# Nanobody changes against ketosteroid isomerase

The target is ketosteroid isomerase from a Deltaproteobacteria bacterium.

Target sequence: MRATHGSIDPGDPWMKTVKEATPTPAQPAQHAGLSSFRLMSTGKKEEWIALFAEDCLFEDPVGVSPLDPAGKGHRKSGLAAFWEKSIGLGKMTVECRKAKPRGKECAFLVDSKNEVAGYPPLEVEAIVIYRVNDAGKIISVRAFWEYDTSVQSTLPV

Starting nanobody, numbered sequentially along the chain: DVQLVESGGGLVQPGGSLRLSCAASGDIFRINVMGWYRQAPGKQRELVATILFGVSPDYADSVKGRFTISRDNAKNTVYLQMNSLRPEDTAVYYCNAKRYTSSNEVYEYWGQGTLVTVSS

Computed backbone of the complex, before any changes:
Amino acid sequence: MRATHGSIDPGDPWMKTVKEATPTPAQPAQHAGLSSFRLMSTGKKEEWIALFAEDCLFEDPVGVSPLDPAGKGHRKSGLAAFWEKSIGLGKMTVECRKAKPRGKECAFLVDSKNEVAGYPPLEVEAIVIYRVNDAGKIISVRAFWEYDTSVQSTLPV
Amino acid sequence: DVQLVESGGGLVQPGGSLRLSCAASGDIFRINVMGWYRQAPGKQRELVATILFGVSPDYADSVKGRFTISRDNAKNTVYLQMNSLRPEDTAVYYCNAKRYTSSNEVYEYWGQGTLVTVSS
Repeated sequence: MRATHGSIDPGDPWMKTVKEATPTPAQPAQHAGLSSFRLMSTGKKEEWIALFAEDCLFEDPVGVSPLDPAGKGHRKSGLAAFWEKSIGLGKMTVECRKAKPRGKECAFLVDSKNEVAGYPPLEVEAIVIYRVNDAGKIISVRAFWEYDTSVQSTLPV
Repeated sequence: DVQLVESGGGLVQPGGSLRLSCAASGDIFRINVMGWYRQAPGKQRELVATILFGVSPDYADSVKGRFTISRDNAKNTVYLQMNSLRPEDTAVYYCNAKRYTSSNEVYEYWGQGTLVTVSS
């Protein structure tokens, strides 16, 4: 869809709708989250990791899970392993249905699909909260979804 | 109410091969991790291999390159192909299954074990 709203200037249409004359050109957390989804969907592992601040905490899903048995999340040093054991297993597609930005935070409703050879597609519907620092680097990702309903309970009976 | 039944253990000479099977039954549609553990006499039970549905298998260092875990979804069965067996692989091998829930809980299930003896 074209981002036109009556008089969209050569810039970002989101900038045209902001009433405040703020120096911030766009919603930085929304931008970071959408970049993250695009990089996951195009298999750009190193560029994806580069989106993250050194002190980040990545939780996907929040809580205990097979890739996070202690439920403590992943630091930046663990993101490569997480990619290889999940995102990078097959052809990943992440589509954002809704985004609710608030500057350095953004809540998303996303659908992801991972097409792994020899398996049915792995499909997840998640609410995901992204938070960024002043440099626009991701410092927190919290993804909320039900592991036991997305992997096994969605298989045909 | 998940039941795990192992089979395929036995006596084998060093350098030989065995294939263990773990048949899962009951409320299996909620299981998200399966694996194999082993316990040698006088030692602690240790992880051998795990398989997460749709994820690359993970292995203990001592068995990498020699053991392969796999899953047959049609039969609800997990296999452990053990090649180049050594006397130190002698142990009771246990199938393990885990269910990670949306309530931040993990439920764990064990089989009864199958004995593997590697001896000349």

The structures and binding effects described here are plausible, but all are computed predictions and none has been measured.

## 1. I28L/R30Q/F53V/Y100I

What effect does I28L/R30Q/F53V/Y100I have on the affinity of the starting nanobody for the target? In CDR1, R30 forms a salt bridge with the target's D148, while I28 has no steady contact. In CDR2, F53 lies against Y119, P120 and L122. In CDR3, Y100 covers V64, S65 and P66.

Predicted affinity falls sharply. The model finds no dependable placement for this mutant, so there are no new contacts to read. The changes remove a positive charge facing D148 and two aromatic rings, which probably hurts, but the four came together and the blame cannot be divided. The starting design stays the incumbent.

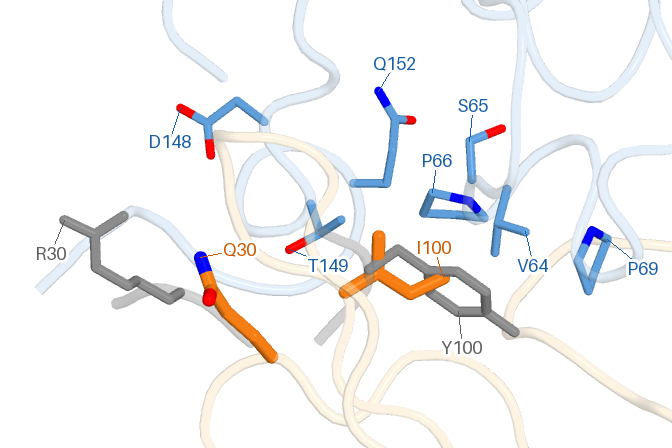
Close-up of Y100I and R30Q, with the old side chains in gray, the new ones in orange and target residues including V64, S65, P66 and D148 in blue. These views use one predicted model apiece and draw its polar contacts as dashes; a bond that most other predictions lack is treated as absent in the text.

## 2. F53I

Where does the F53I mutant stand relative to the incumbent in binding the target? This is CDR2's F53 again, alone this time, with its ring against the target's Y119, P120 and L122.

It is predicted to be about level with the incumbent. I53 gives up all three of those contacts and rests against Q152 instead. Isoleucine is still a sizeable apolar side chain, which may be why the swap is tolerated, though the contacts alone would suggest a loss. F53 stays.

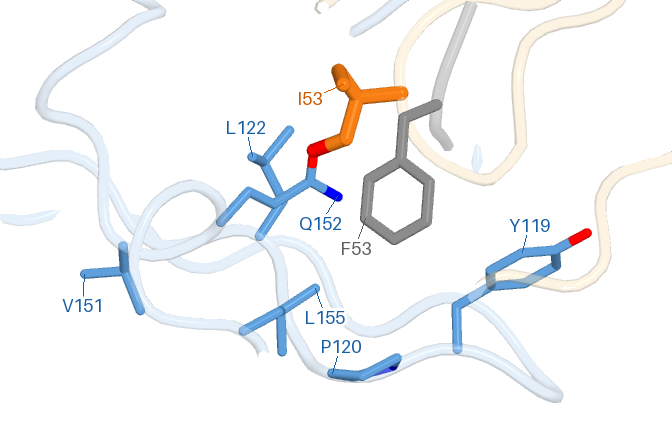
Close-up of F53I beside target residues Y119, P120, L122, V151, Q152 and L155.

## 3. N32V

Is N32V harmful or helpful? N32 sits in CDR1, where its polar side chain lies against the target's Y147.

Helpful, by the model's prediction. V32 keeps Y147 and adds V151. The whole pose shifts too: L52 trades Y147 for L67, F53 trades Y119 for Y147, and the backbone of G54 gains a hydrogen bond to Y119. A likely reason is that an apolar side chain suits the ring of Y147 and the apolar V151 better than a polar one does. N32V is carried forward into the new incumbent.

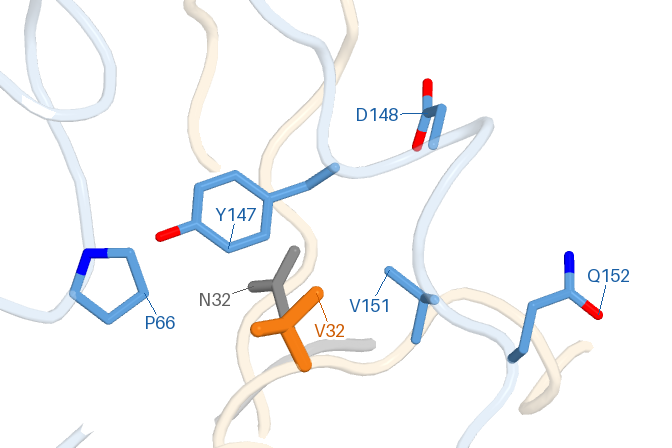
Close-up of N32V beside target residues P66, Y147, D148, V151 and Q152.

## 4. F29S/G54A/S56A/S103T

What does F29S/G54A/S56A/S103T do to affinity for the target? In CDR1, F29 only grazes V151 and L155. In CDR2, the backbone of G54 hydrogen-bonds to Y119, while the side chain of S56 hydrogen-bonds to the backbone of K85 and rests on L89. S103, in CDR3, has no steady contact.

Affinity is predicted to increase. A54 keeps the hydrogen bond and adds side-chain contact with Y119. A56 keeps L89 but loses its side-chain hydrogen bond, and neither S29 nor T103 touches the target steadily. Elsewhere, V32 loses V151, L52 loses L67 and V55 loses L89. These contacts do not explain the gain, and no single change can claim it. All four join the incumbent.

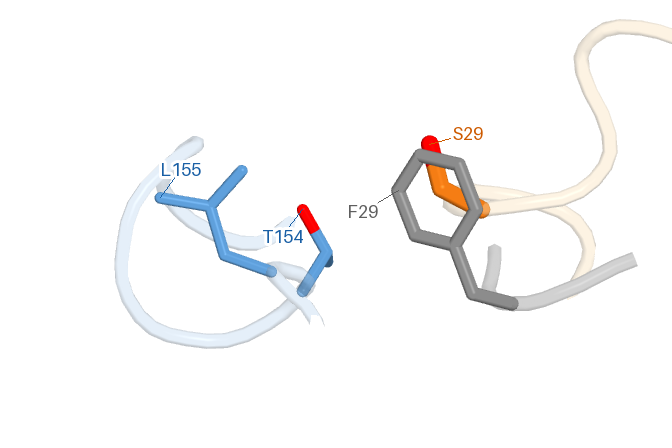
Close-up of F29S beside target residues T154 and L155.

## 5. L52M

How does the L52M mutant compare with the incumbent in binding the target? L52, in CDR2, rests against the target's P66.

The two are predicted to be about level. M52 keeps P66 and reaches Y147, and the pose shifts. F53 swaps Y147 for L155, V55 gains L89 but loses V116 and Y119, and N73 in the framework meets P156. Leucine and methionine are both apolar and similar in size, so a near-tie is unsurprising. L52 stays.

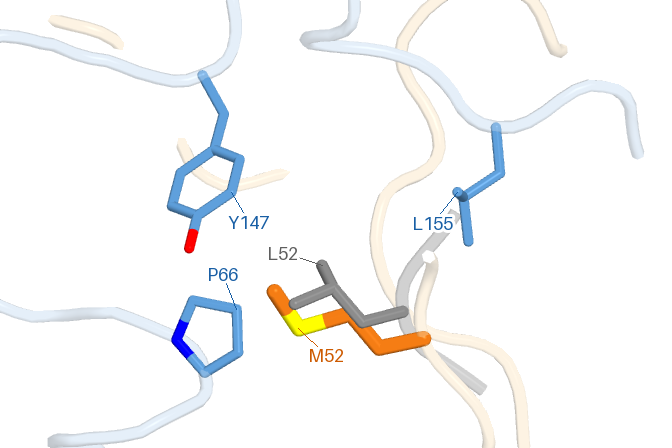
Close-up of L52M beside target residues P66, Y147 and L155.

## 6. V32L

Is V32L harmful or helpful? V32, carried forward earlier in CDR1, lies against the target's Y147.

Harmful, the model predicts. L32 still rests on Y147, and no other contact changes, so the contact pattern does not account for the loss. Leucine is larger than valine, and the extra bulk may fit less comfortably here. V32 stays.

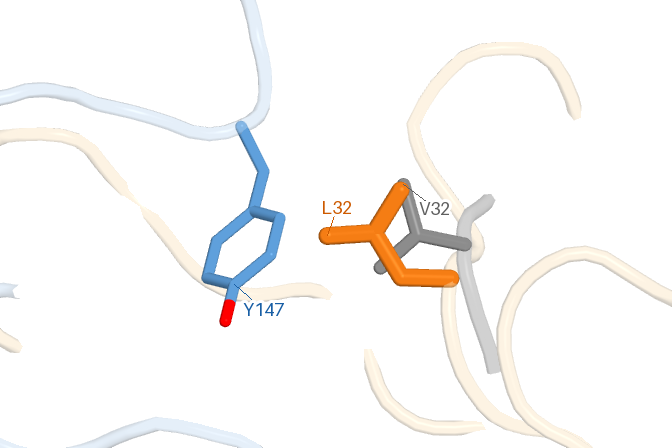
Close-up of V32L beside target residue Y147.

## 7. L52P

What is the effect of L52P on affinity for the target? The residue is once more CDR2's L52, resting against P66.

Predicted affinity increases. P52 holds on to P66. Around it, R30 gains a hydrogen bond and side-chain contact with Q152, F53 moves from Y147 to Y119, and V55 loses V116 and Y119. Proline is compact and apolar, which seems to be enough for P66, and the new contacts of R30 may contribute. L52P enters the incumbent.

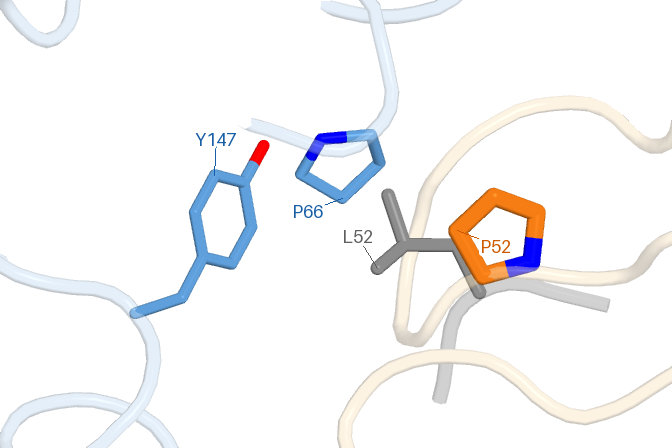
Close-up of L52P beside target residues P66 and Y147.

## 8. Y100L

Does the Y100L mutant stand ahead of the incumbent or behind it in binding the target? Y100, in CDR3, covers the target's V64, S65 and P66.

It is predicted to fall far behind. The model no longer places the binder with any confidence, so L100 has no contacts to report. Leucine is apolar but has neither the aromatic ring nor the hydroxyl of tyrosine, and this patch probably depends on one or both. Y100 stays.

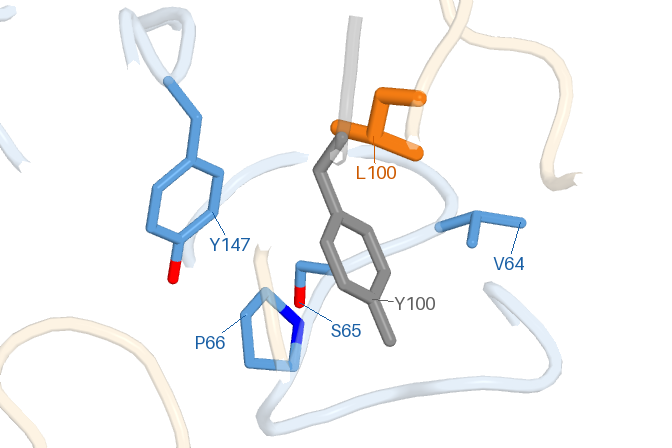
Close-up of Y100L beside target residues V64, S65, P66 and Y147.

## 9. V55E

Is V55E helpful or harmful? V55 sits in CDR2, against the target's L67 and K85.

Very harmful, according to the prediction, and again no reliable pose emerges. A negative charge might look attractive beside the positive K85. But glutamate is also larger and charged where valine is small and apolar, and it probably sits badly against L67. V55 stays.

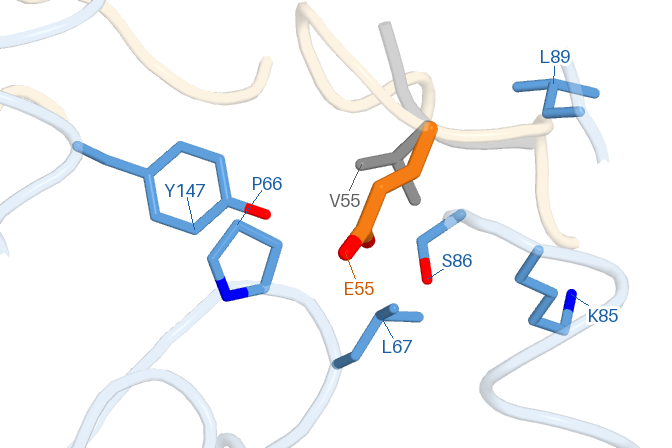
Close-up of V55E, laid onto the earlier design's pose, beside target residues P66, L67, K85, S86, L89 and Y147.

## 10. F53G

How does F53G affect affinity for the target? In the incumbent, CDR2's F53 touches five target residues: Y119, P120, L122, V151 and L155.

Affinity is predicted to drop steeply. G53 makes no steady contact, and the pose shifts. The backbone of S29 gains a hydrogen bond to T154 and M34 meets V157, but R30 loses Q152 entirely and A54 loses V116. Glycine has no side chain with which to cover this apolar surface, which is the likely cause. F53 stays.

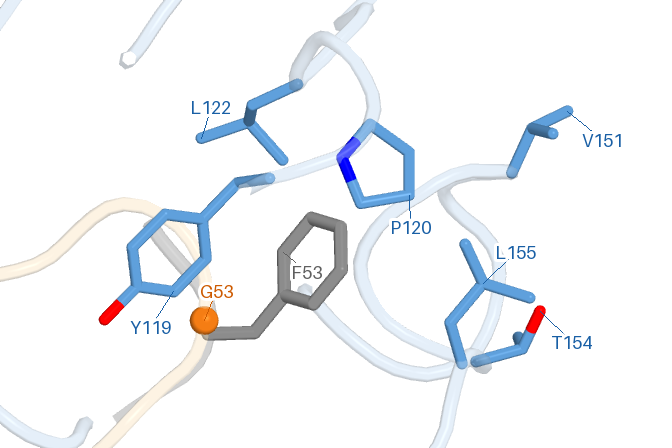
Close-up of F53G beside target residues Y119, P120, L122, V151, T154 and L155.

## 11. S29R/I51L/Y100R/N104G

Where does the S29R/I51L/Y100R/N104G mutant rank against the incumbent in binding the target? S29 in CDR1 grazes V151, Q152 and L155, and I51 in CDR2 grazes Y119. In CDR3, Y100 covers V64, S65 and P66, while N104 touches G63 and hydrogen-bonds through its side chain to the backbone of V64.

Far behind, by prediction. R100 forms a salt bridge with D148 and also contacts Q152, partly through a backbone hydrogen bond. R29 reaches V157, L51 still only grazes Y119, and G104 touches nothing steadily. F53 gains T154, but R30 loses its salt bridge with D148, V32 loses Y147 and V33 loses P66. The new charge pairing seems to replace an old one rather than add to it. The four changes cannot be separated, and none is kept.

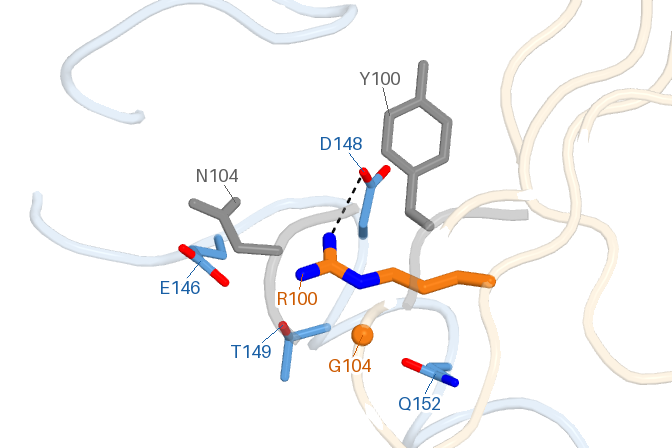
Close-up of Y100R and N104G, with the old binder laid onto the new pose, beside target residues E146, D148, T149 and Q152.

## 12. V106Y

Is V106Y harmful or helpful? V106, late in CDR3, rests against the target's V64.

Strongly harmful, it is predicted. Y106 makes no steady contact, and S102 loses E146, although the backbone of A56 gains a hydrogen bond to K85. Tyrosine is much larger than valine and probably does not fit the space beside V64. V106 stays.

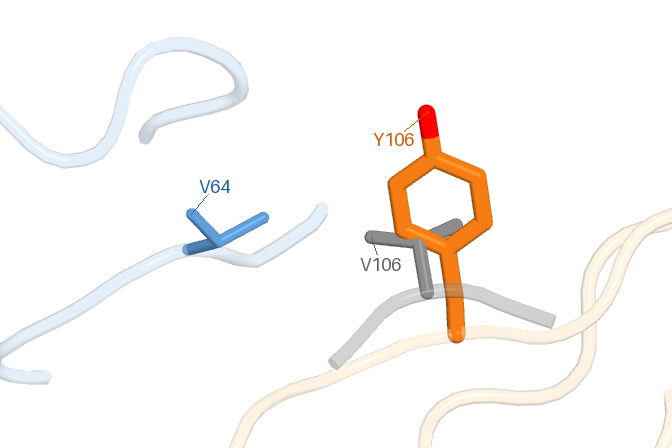
Close-up of V106Y beside target residue V64.

## 13. A54I

What happens to affinity for the target with A54I? A54, in CDR2, lies against V116 and L122.

A large decrease is predicted. I54 keeps both contacts and adds Y119, yet F53 loses P120 and L122, and R30 loses its side-chain packing with Q152. The larger side chain probably crowds its neighbor F53, so one extra contact comes at the expense of others. A54 stays.

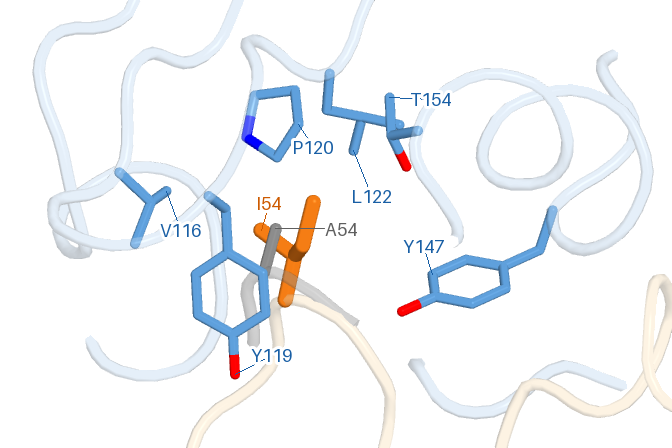
Close-up of A54I beside target residues V116, Y119, P120, L122, Y147 and T154.

## 14. Y100N

Is the Y100N mutant level with the incumbent, ahead or behind in binding the target? Y100 still covers V64, S65 and P66 from CDR3.

Far behind, the model predicts, with no trustworthy pose to examine. Asparagine is polar like tyrosine's hydroxyl, but it is smaller and has no ring. Since leucine fails here as well, neither apolar character nor polarity alone seems to be enough. Y100 stays.

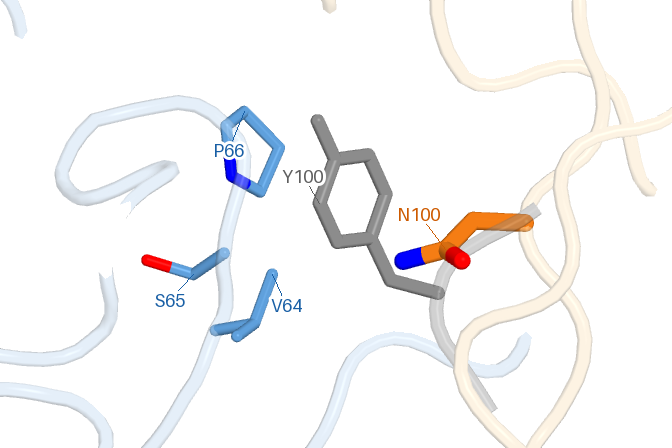
Close-up of Y100N beside target residues V64, S65 and P66.

## 15. E105F

Is E105F helpful or harmful? E105, in CDR3, does no more than graze the target's V64.

Harmful, on the model's prediction. F105 makes no steady contact of its own, while R71 loses Y119, S102 loses E146 and N104 loses G63. The harm therefore looks indirect, perhaps because a bulky aromatic ring disturbs the surrounding loop. E105 stays.

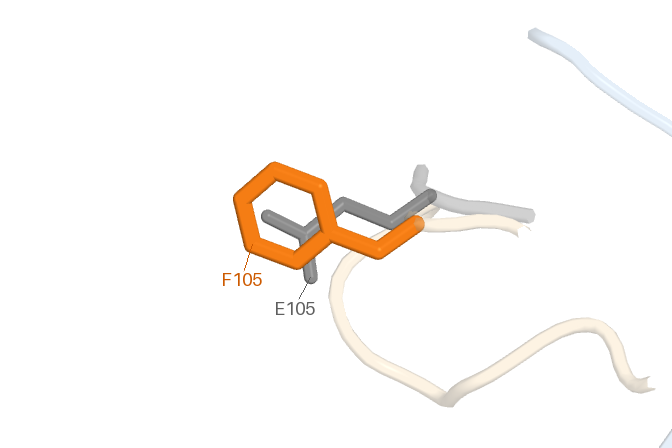
Close-up of E105F, with no target residue near enough to be drawn.

## 16. V33T

How does V33T change affinity for the target? V33, in CDR1, rests against P66.

Affinity is predicted to increase. Yet T33 only grazes P66, and no other contact changes, so the contacts do not explain the gain. Threonine is close to valine in size but more polar, which may suit the surroundings better. V33T is carried forward.

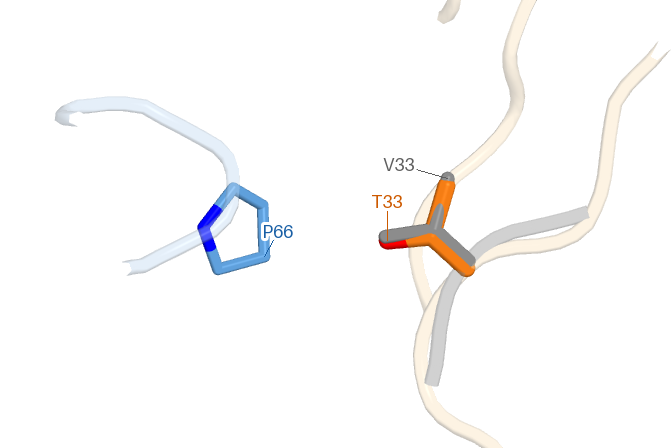
Close-up of V33T beside target residue P66.

## The final design

The last incumbent is the overall best, and it is predicted to bind far better than the starting nanobody. It carries F29S, N32V, V33T, L52P, G54A, S56A and S103T.

Final nanobody: DVQLVESGGGLVQPGGSLRLSCAASGDISRIVTMGWYRQAPGKQRELVATIPFAVAPDYADSVKGRFTISRDNAKNTVYLQMNSLRPEDTAVYYCNAKRYTSTNEVYEYWGQGTLVTVSS

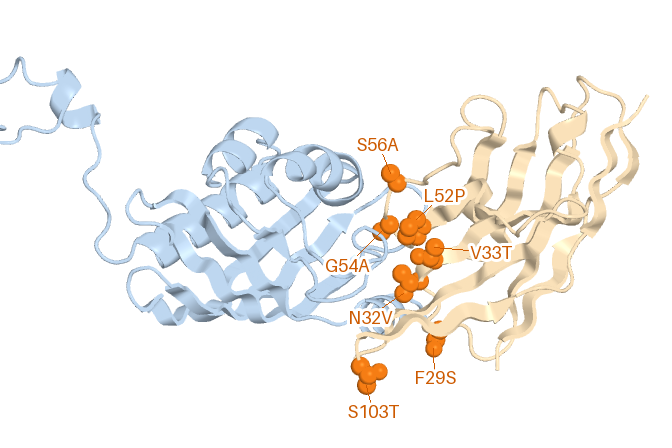
The whole final complex, with the target in pale blue, the binder in pale orange and the side chains that differ from the start as orange spheres.

## What this target wants from a binder

The predictions favor an aromatic anchor at binder position 100, against the target's V64, S65 and P66. Tyrosine is the only residue seen to work there; leucine and asparagine each fail alone, and other aromatics are untried.

Position 53 favors a large apolar side chain facing Y119, P120, L122 and V151. Isoleucine matches phenylalanine in the starting design, but glycine later costs a great deal. Next to it, position 54 should stay small: alanine serves well and isoleucine does not. Position 55 favors valine against L67 and K85, and glutamate is one to avoid.

Compact side chains also do well elsewhere. Valine at 32 is favored over both asparagine and leucine beside Y147, proline at 52 over leucine against P66, and threonine at 33 over valine, for reasons the contacts leave open. In CDR3, the predictions favor keeping V106 and E105 rather than bringing in large aromatics.

R30 and R99 both pair with the negative D148 in the final model, so positive charge there makes sense. The evidence is thin, though: R30 was changed only alongside other residues, and R99 never was. The same doubt covers N104, which hydrogen-bonds to the backbone of V64, and the changes at 29, 56 and 103, which arrived as a group.